# A Minibinder Against a Helical Patch of a Haloarculaceae Acetyltransferase

A histidine, polar yet aromatic, sat among leucine and valine side chains on a helix of the target, a GNAT family N-acetyltransferase from Haloarculaceae. A 90-residue minibinder was varied against this site. All structures and changes in binding came from computation, not experiment.

Target sequence: MEITTATTDDIDAVVDLWVELARDQRAHGSHLLADENRTTVREATLHRVVAEDLLVARVDGAIVGFVMLTIERGRYEQRRVRGLVENIYVSPAYRRRGIGSALLGAAEATLTEAGADVVALEALAENDAARQFYAAHGYAPHRVELEKPTESDTL

Starting binder: SKRVRERIRRLEKKMREYKKNFIEALKRGDKDDAFDQATLLAYAILLLARYTDNEEAKRLRKVLIKYFKSQGIKVIWNEETGNLLLIPIV

Computed backbone of the complex, before any changes:
Amino acid sequence: MEITTATTDDIDAVVDLWVELARDQRAHGSHLLADENRTTVREATLHRVVAEDLLVARVDGAIVGFVMLTIERGRYEQRRVRGLVENIYVSPAYRRRGIGSALLGAAEATLTEAGADVVALEALAENDAARQFYAAHGYAPHRVELEKPTESDTL
Amino acid sequence: SKRVRERIRRLEKKMREYKKNFIEALKRGDKDDAFDQATLLAYAILLLARYTDNEEAKRLRKVLIKYFKSQGIKVIWNEETGNLLLIPIV
């Protein structure tokens, strides 16, 4: 297994994995559409390659996972520089081989080197496996997002 | 600082690489690759502008504005956020 910064040759593979991620997250209550976002995600992926904010995991020459990261740039001053892990995914066939942990560790190292004082991420509340994974890596709840369906009145 | 100078150097190298690839894609008529290389080049220019006032980047920005317009796209450059908006021209 090899983890490297993505190059332009990796873009299409990462976009495919992102679409898989979006599909997988639907089982956990995600509102995110998958293929409908392909063009938008491809543009975002080009950006991340140039910024060196995208890492890929390779097994036998095939890209099997990725992580997108950034240093949070907010309009308000904060007492901590926050590094964000925005997306992390490993293809189902390659899970339980430590690849997810290796991607997360590489992202944390990259963000730390870039000046992050903390690393932050989000997991869907219904995704127990992800929440257990992040807890095992020292992540604890910092902020809770809450939502409530609205009622659609009959007109 | 040393970390900032290294980042500038890497972005300048990317700018040169994407420029070369863009010209080559145009010469061979590969419209999809030309669009990708133009987008990569635009991001390199945008990110580089955070750190330095590069004359080649300013020249290439003008070239890219004309190119994207020829593709029916208006380009909005947000140097503060590092975001690029590619908006269809009606």

The target's His47 lay beside Leu46, Val50 and Ala51, with Arg42 and Glu52 at the edges of the patch. Two binder helices and a strand faced them. Every mutation was made in the binder, on the best design so far, and was judged against that design.

## The two helices and the adjoining strand

The first round, Lys14→Val + Tyr18→Gln, reduced predicted binding sharply. Both first-helix residues had touched the target's Val50, and Lys14 had formed a salt bridge with its Glu52. The variant could not be placed reliably, perhaps because it gave up both a charge and an aromatic surface.

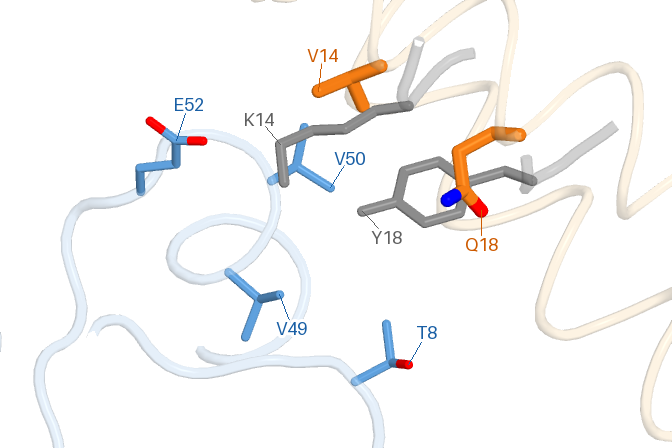
Lys14→Val + Tyr18→Gln near target Val50 and Glu52, with old side chains gray, new ones orange and target residues blue. Throughout, dashed lines are the polar contacts of just the one model drawn; the text counts only contacts that most of the models share.

Arg50→Val + Leu84→Met left predicted binding essentially unchanged. Arg50, on the second helix, had rested against the target's like-charged Arg73, while Leu84, on the strand, had grazed its Glu43. Neither replacement kept a steady contact, suggesting that these contacts contributed little on balance.

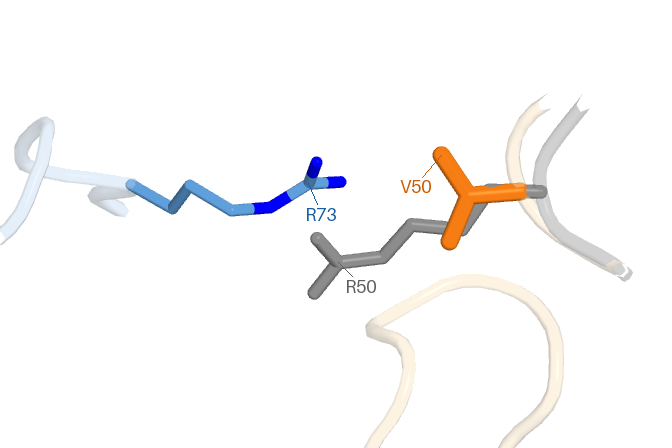
Arg50→Val beside target Arg73.

With Leu11→Ala + Tyr43→Phe, predicted affinity fell. On the second helix, phenylalanine kept the tyrosine's contacts with target His47 and Val50 and added Glu43 and Leu46. On the first, alanine lost the leucine's faint touch on that valine. Binder Leu47 also left target Val50 and Ala51, and binder Arg7 lost its hydrogen bond to the Ala51 backbone. Leu11 may have supported these neighbours, although it was not tested alone.

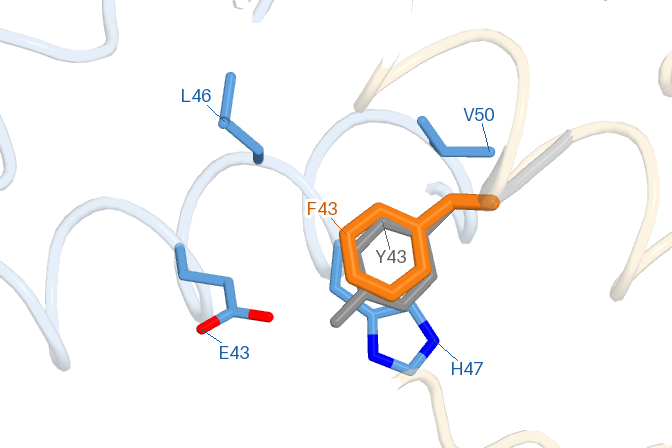
Tyr43→Phe among target Glu43, Leu46, His47 and Val50.

Arg10→Ser + Leu84→Gly was also expected to hurt. The first-helix arginine's salt bridge with target Glu52 became a hydrogen bond, although binder Arg7 gained a bridge to that glutamate. Glycine lost the slight contact with target Glu43 and may have loosened the strand.

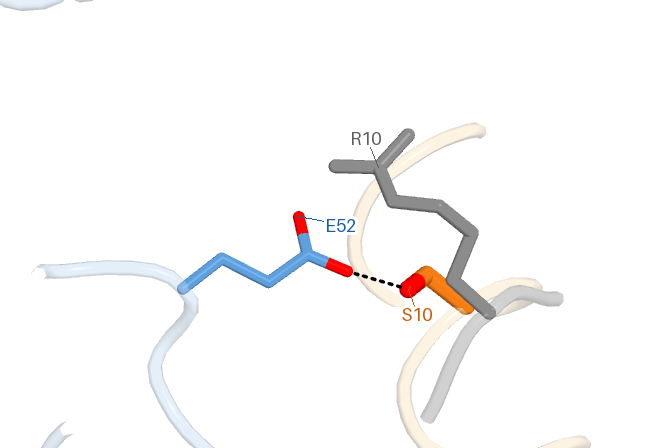
Arg10→Ser beside target Glu52.

Arg10→Lys + Tyr43→Leu was predicted to bind far more weakly. Lysine preserved the bridge to target Glu52, and leucine reached target Leu46, His47 and Val50. Along the binder's second helix, however, Asp36 lost its salt bridge to target Arg42, Thr39 left target Leu46, and Leu40 left target Val50. Replacing a flat ring with a branched chain may have changed how the helix sat.

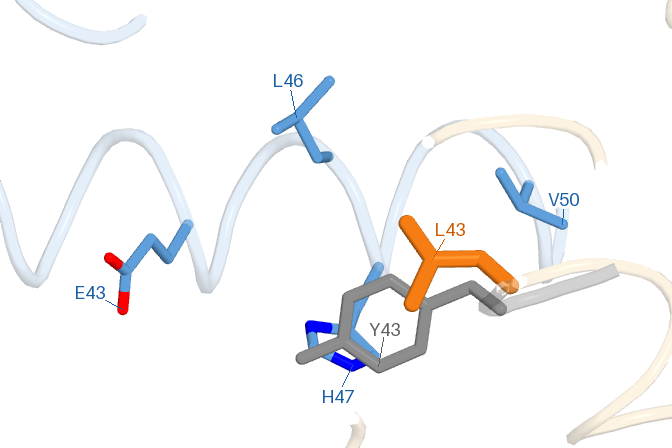
Tyr43→Leu facing target Leu46, His47 and Val50.

## The second helix and its surroundings

Leu41→Ala + Leu46→Val raised predicted affinity, and both mutations were carried forward. Neither second-helix position touched the target steadily, before or after. New contacts appeared elsewhere, from binder Arg3 to target Glu113, binder Tyr43 to target Leu46, and binder Asn83 to target His47. Smaller side chains may have let the binder settle differently, but the contacts did not reveal how.

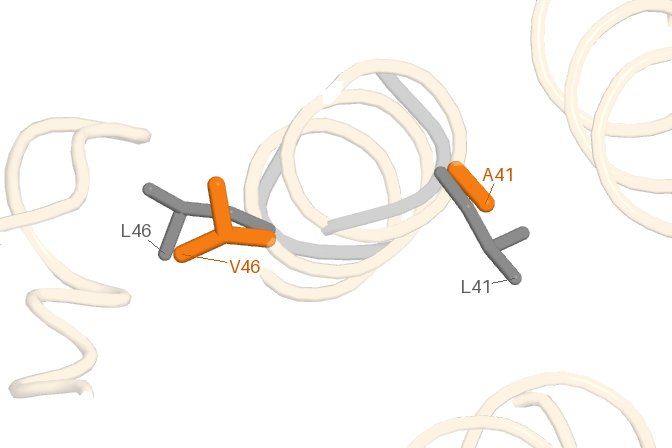
Leu41→Ala + Leu46→Val, with no target residue close enough to be drawn.

Predicted binding dropped steeply with Lys14→Tyr + Tyr43→His. Tyr14 hydrogen-bonded to target Glu52 but lacked the lysine's salt bridge and its contact with target Val50. His43, smaller and more polar than tyrosine, kept its neighbours and hydrogen-bonded to target His47. Meanwhile the binder's Gly82 lost its backbone hydrogen bond to that histidine, and Asn83 drew away. The new hydrogen bonds apparently did not compensate.

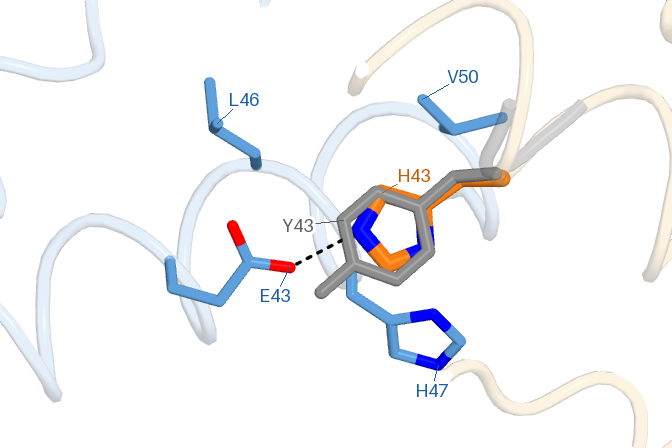
Tyr43→His beside target Leu46, His47 and Val50.

## The surface around the target's Val50

Tyr18→His + Leu40→Ile ranked much lower in predicted affinity. Tyr18 had leaned on target Val50, and Leu40 had spanned target Thr8, Leu46 and Val50. No dependable complex emerged. Isoleucine is as hydrophobic as leucine but branches nearer the backbone, so shape may have mattered, as may the smaller ring at position 18.

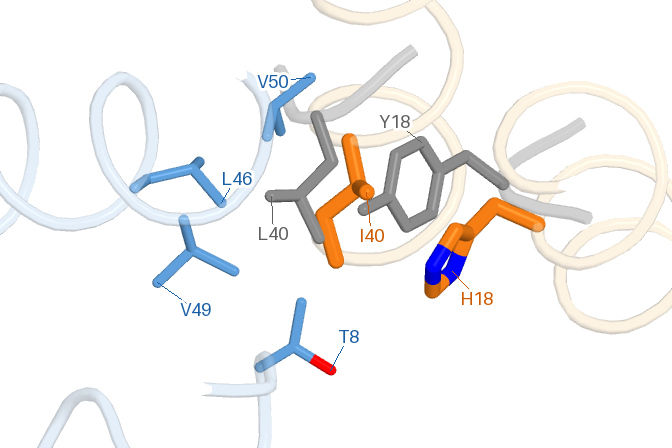
Tyr18→His + Leu40→Ile around target Thr8, Leu46 and Val50.

Tyr18→Met + Asn83→Leu likewise brought a large predicted loss. Methionine still touched target Val50, but Leu83 lost the asparagine's contact with target His47, and binder Gly82 lost its hydrogen bond there. Either the disturbed strand or the missing ring could have been responsible.

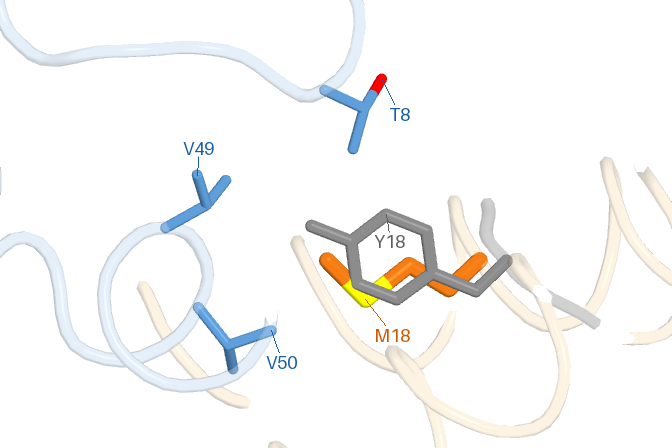
Tyr18→Met near target Thr8, Val49 and Val50.

For Tyr18→Ile + Tyr43→Leu, predicted affinity fell heavily. Both rings that had met target Val50 were gone, and the binder's position became uncertain. Hydrophobic character alone seemed insufficient to replace them.

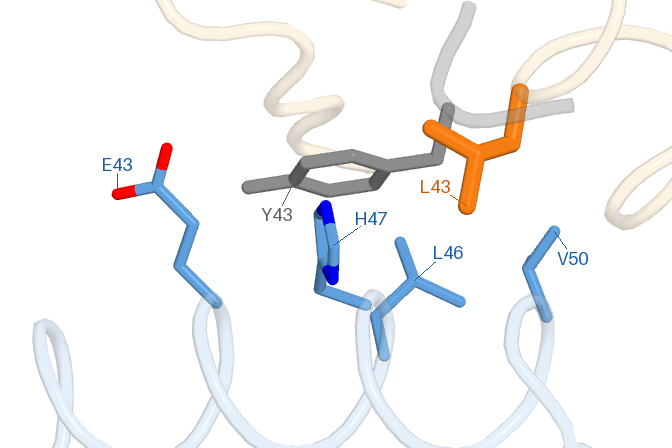
Tyr43→Leu near target Leu46, His47 and Val50.

Lys14→Trp + Leu40→Ile was expected to hurt badly. The mutations removed the charge paired with target Glu52 and reshaped the side chain over target Thr8, Leu46 and Val50. With no trustworthy model of the complex, the cause remained unresolved.

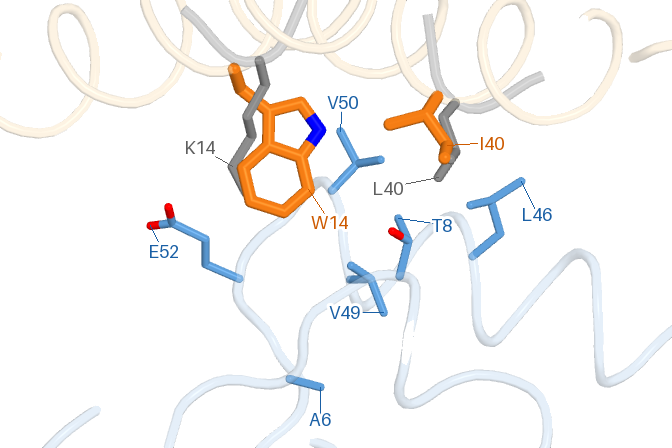
Lys14→Trp + Leu40→Ile near target Thr8, Leu46, Val50 and Glu52.

## The charged rim and the hydrophobic patch

Arg3→Glu + Arg50→Leu made little difference to predicted binding and was not kept. Arg3, early in the first helix, had touched target Glu113 and hydrogen-bonded to its backbone; glutamate did neither. Leu50 only brushed target Arg73. Both arginines thus appeared dispensable.

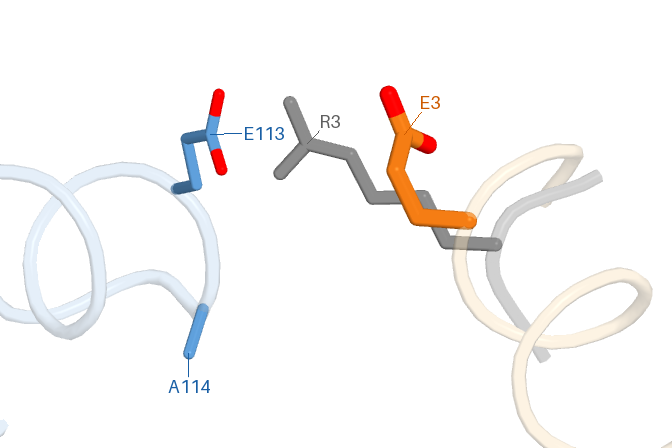
Arg3→Glu near target Glu113 and Ala114.

Predicted binding was greatly reduced by Arg10→Thr + Leu40→Asp. Threonine could not reproduce the salt bridge to target Glu52, and aspartate put a charge where leucine had covered target Leu46 and Val50. Burying that charge would probably be costly, though the binding mode was unresolved.

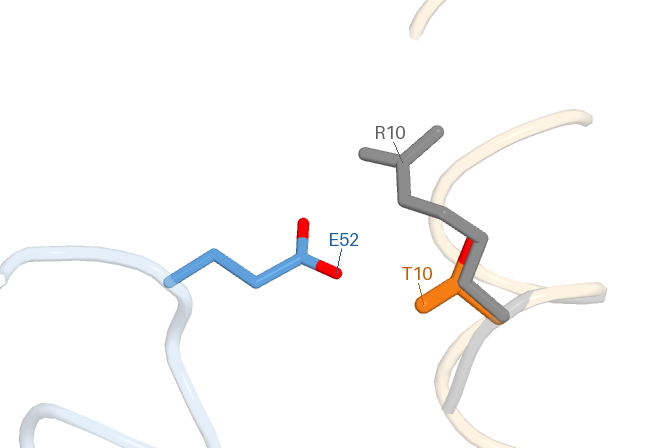
Arg10→Thr beside target Glu52, with the variant laid onto the earlier design's pose.

Leu11→Glu + Leu40→Asn ranked far lower for predicted binding. Two leucines bordering target Val50, one only marginally, became polar, and no convincing arrangement was found. The target's nonpolar side chains presumably offered little in exchange for the water these groups would shed.

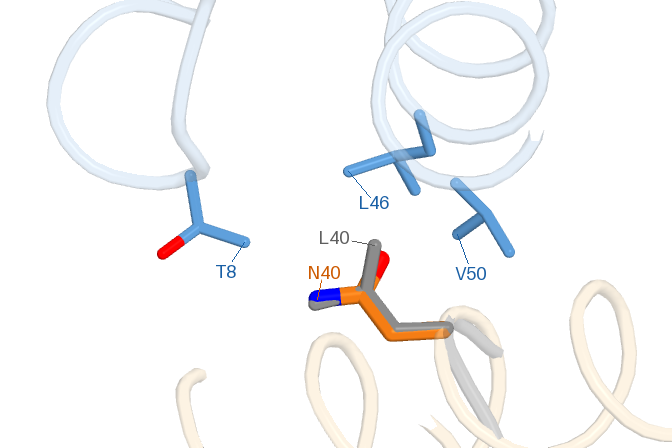
Leu40→Asn near target Thr8, Leu46 and Val50, with the variant laid onto the earlier design's pose.

Lys14→Phe + Thr39→Tyr was predicted to bind much more weakly. Phenylalanine could not pair with target Glu52 as lysine had, and tyrosine added bulk where threonine had met target Leu46. Crowding was possible, but the model was too uncertain to show it.

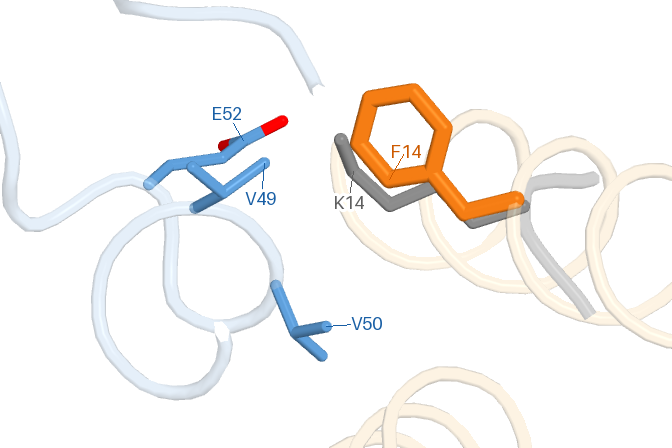
Lys14→Phe near target Val49, Val50 and Glu52.

## The residues facing the target's His47

A steep fall in predicted affinity followed Tyr43→Arg + Arg50→Trp. A flexible, charged chain replaced the ring over target Leu46, His47 and Val50, and a bulky ring replaced the arginine beside target Arg73. The complex became poorly defined. Earlier tolerance at position 50 pointed toward Arg43, although tryptophan's size could also have mattered.

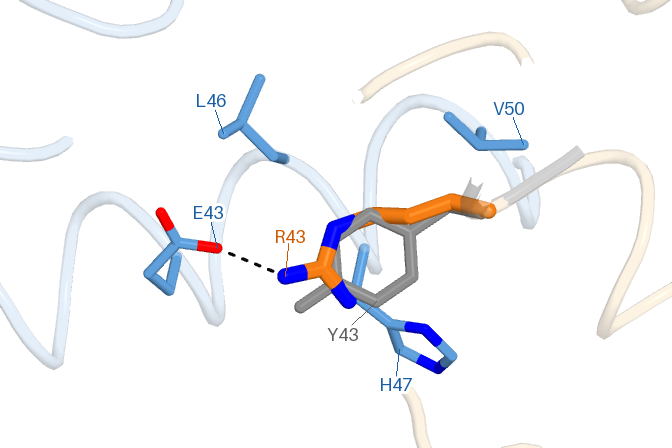
Tyr43→Arg near target Glu43, Leu46, His47 and Val50.

Tyr43→Phe + Thr81→Asn improved predicted binding, and both mutations were kept. Phenylalanine retained the contacts with target Leu46, His47 and Val50 and added Glu43. Loop position 81 had no steady contact in either form. A ring without the hydroxyl may have suited this largely nonpolar patch, but Phe43 had ranked lower alongside Ala11 in the starting background, so it could not take the credit alone.

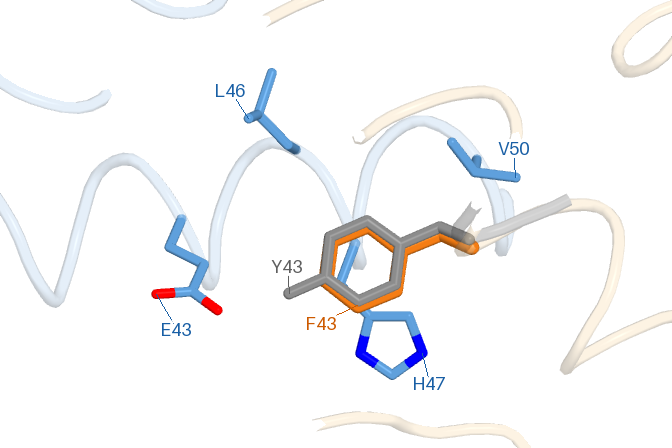
Tyr43→Phe against target Glu43, Leu46, His47 and Val50.

## What the target favored

The best design overall carried Leu41→Ala + Tyr43→Phe + Leu46→Val + Thr81→Asn. It was predicted to bind more tightly than the start, with a confidently modelled interface.

Resulting binder: SKRVRERIRRLEKKMREYKKNFIEALKRGDKDDAFDQATLAAFAIVLLARYTDNEEAKRLRKVLIKYFKSQGIKVIWNEENGNLLLIPIV

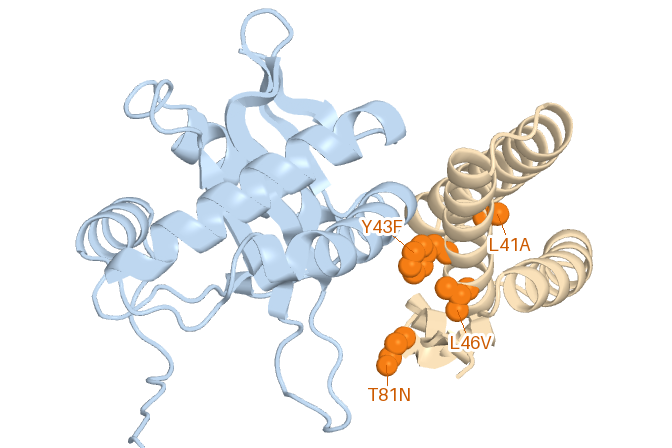
The whole final complex, with the target pale blue, the binder pale orange and side chains that differ from the start as orange spheres.

Because mutations came in pairs, preferences at single positions remained inferences. The predictions favored covering the target's Leu46, His47 and Val50 with a six-membered aromatic ring at binder position 43, leucine at 40 and tyrosine at 18, supported by Leu11, Leu47 and a compact Thr39. Around this centre, they favored binder Arg10 and Lys14 opposite target Glu52, binder Asp36 opposite target Arg42, and the Gly82–Asn83 strand segment against target His47. Binder positions 3 and 50 tolerated change, and smaller residues at 41 and 46 helped as a pair.

The predictions argued against polar or differently branched residues at binder position 40, against leucine, histidine or arginine at 43, and against giving up Tyr18 or the positive charges facing the target's Glu52.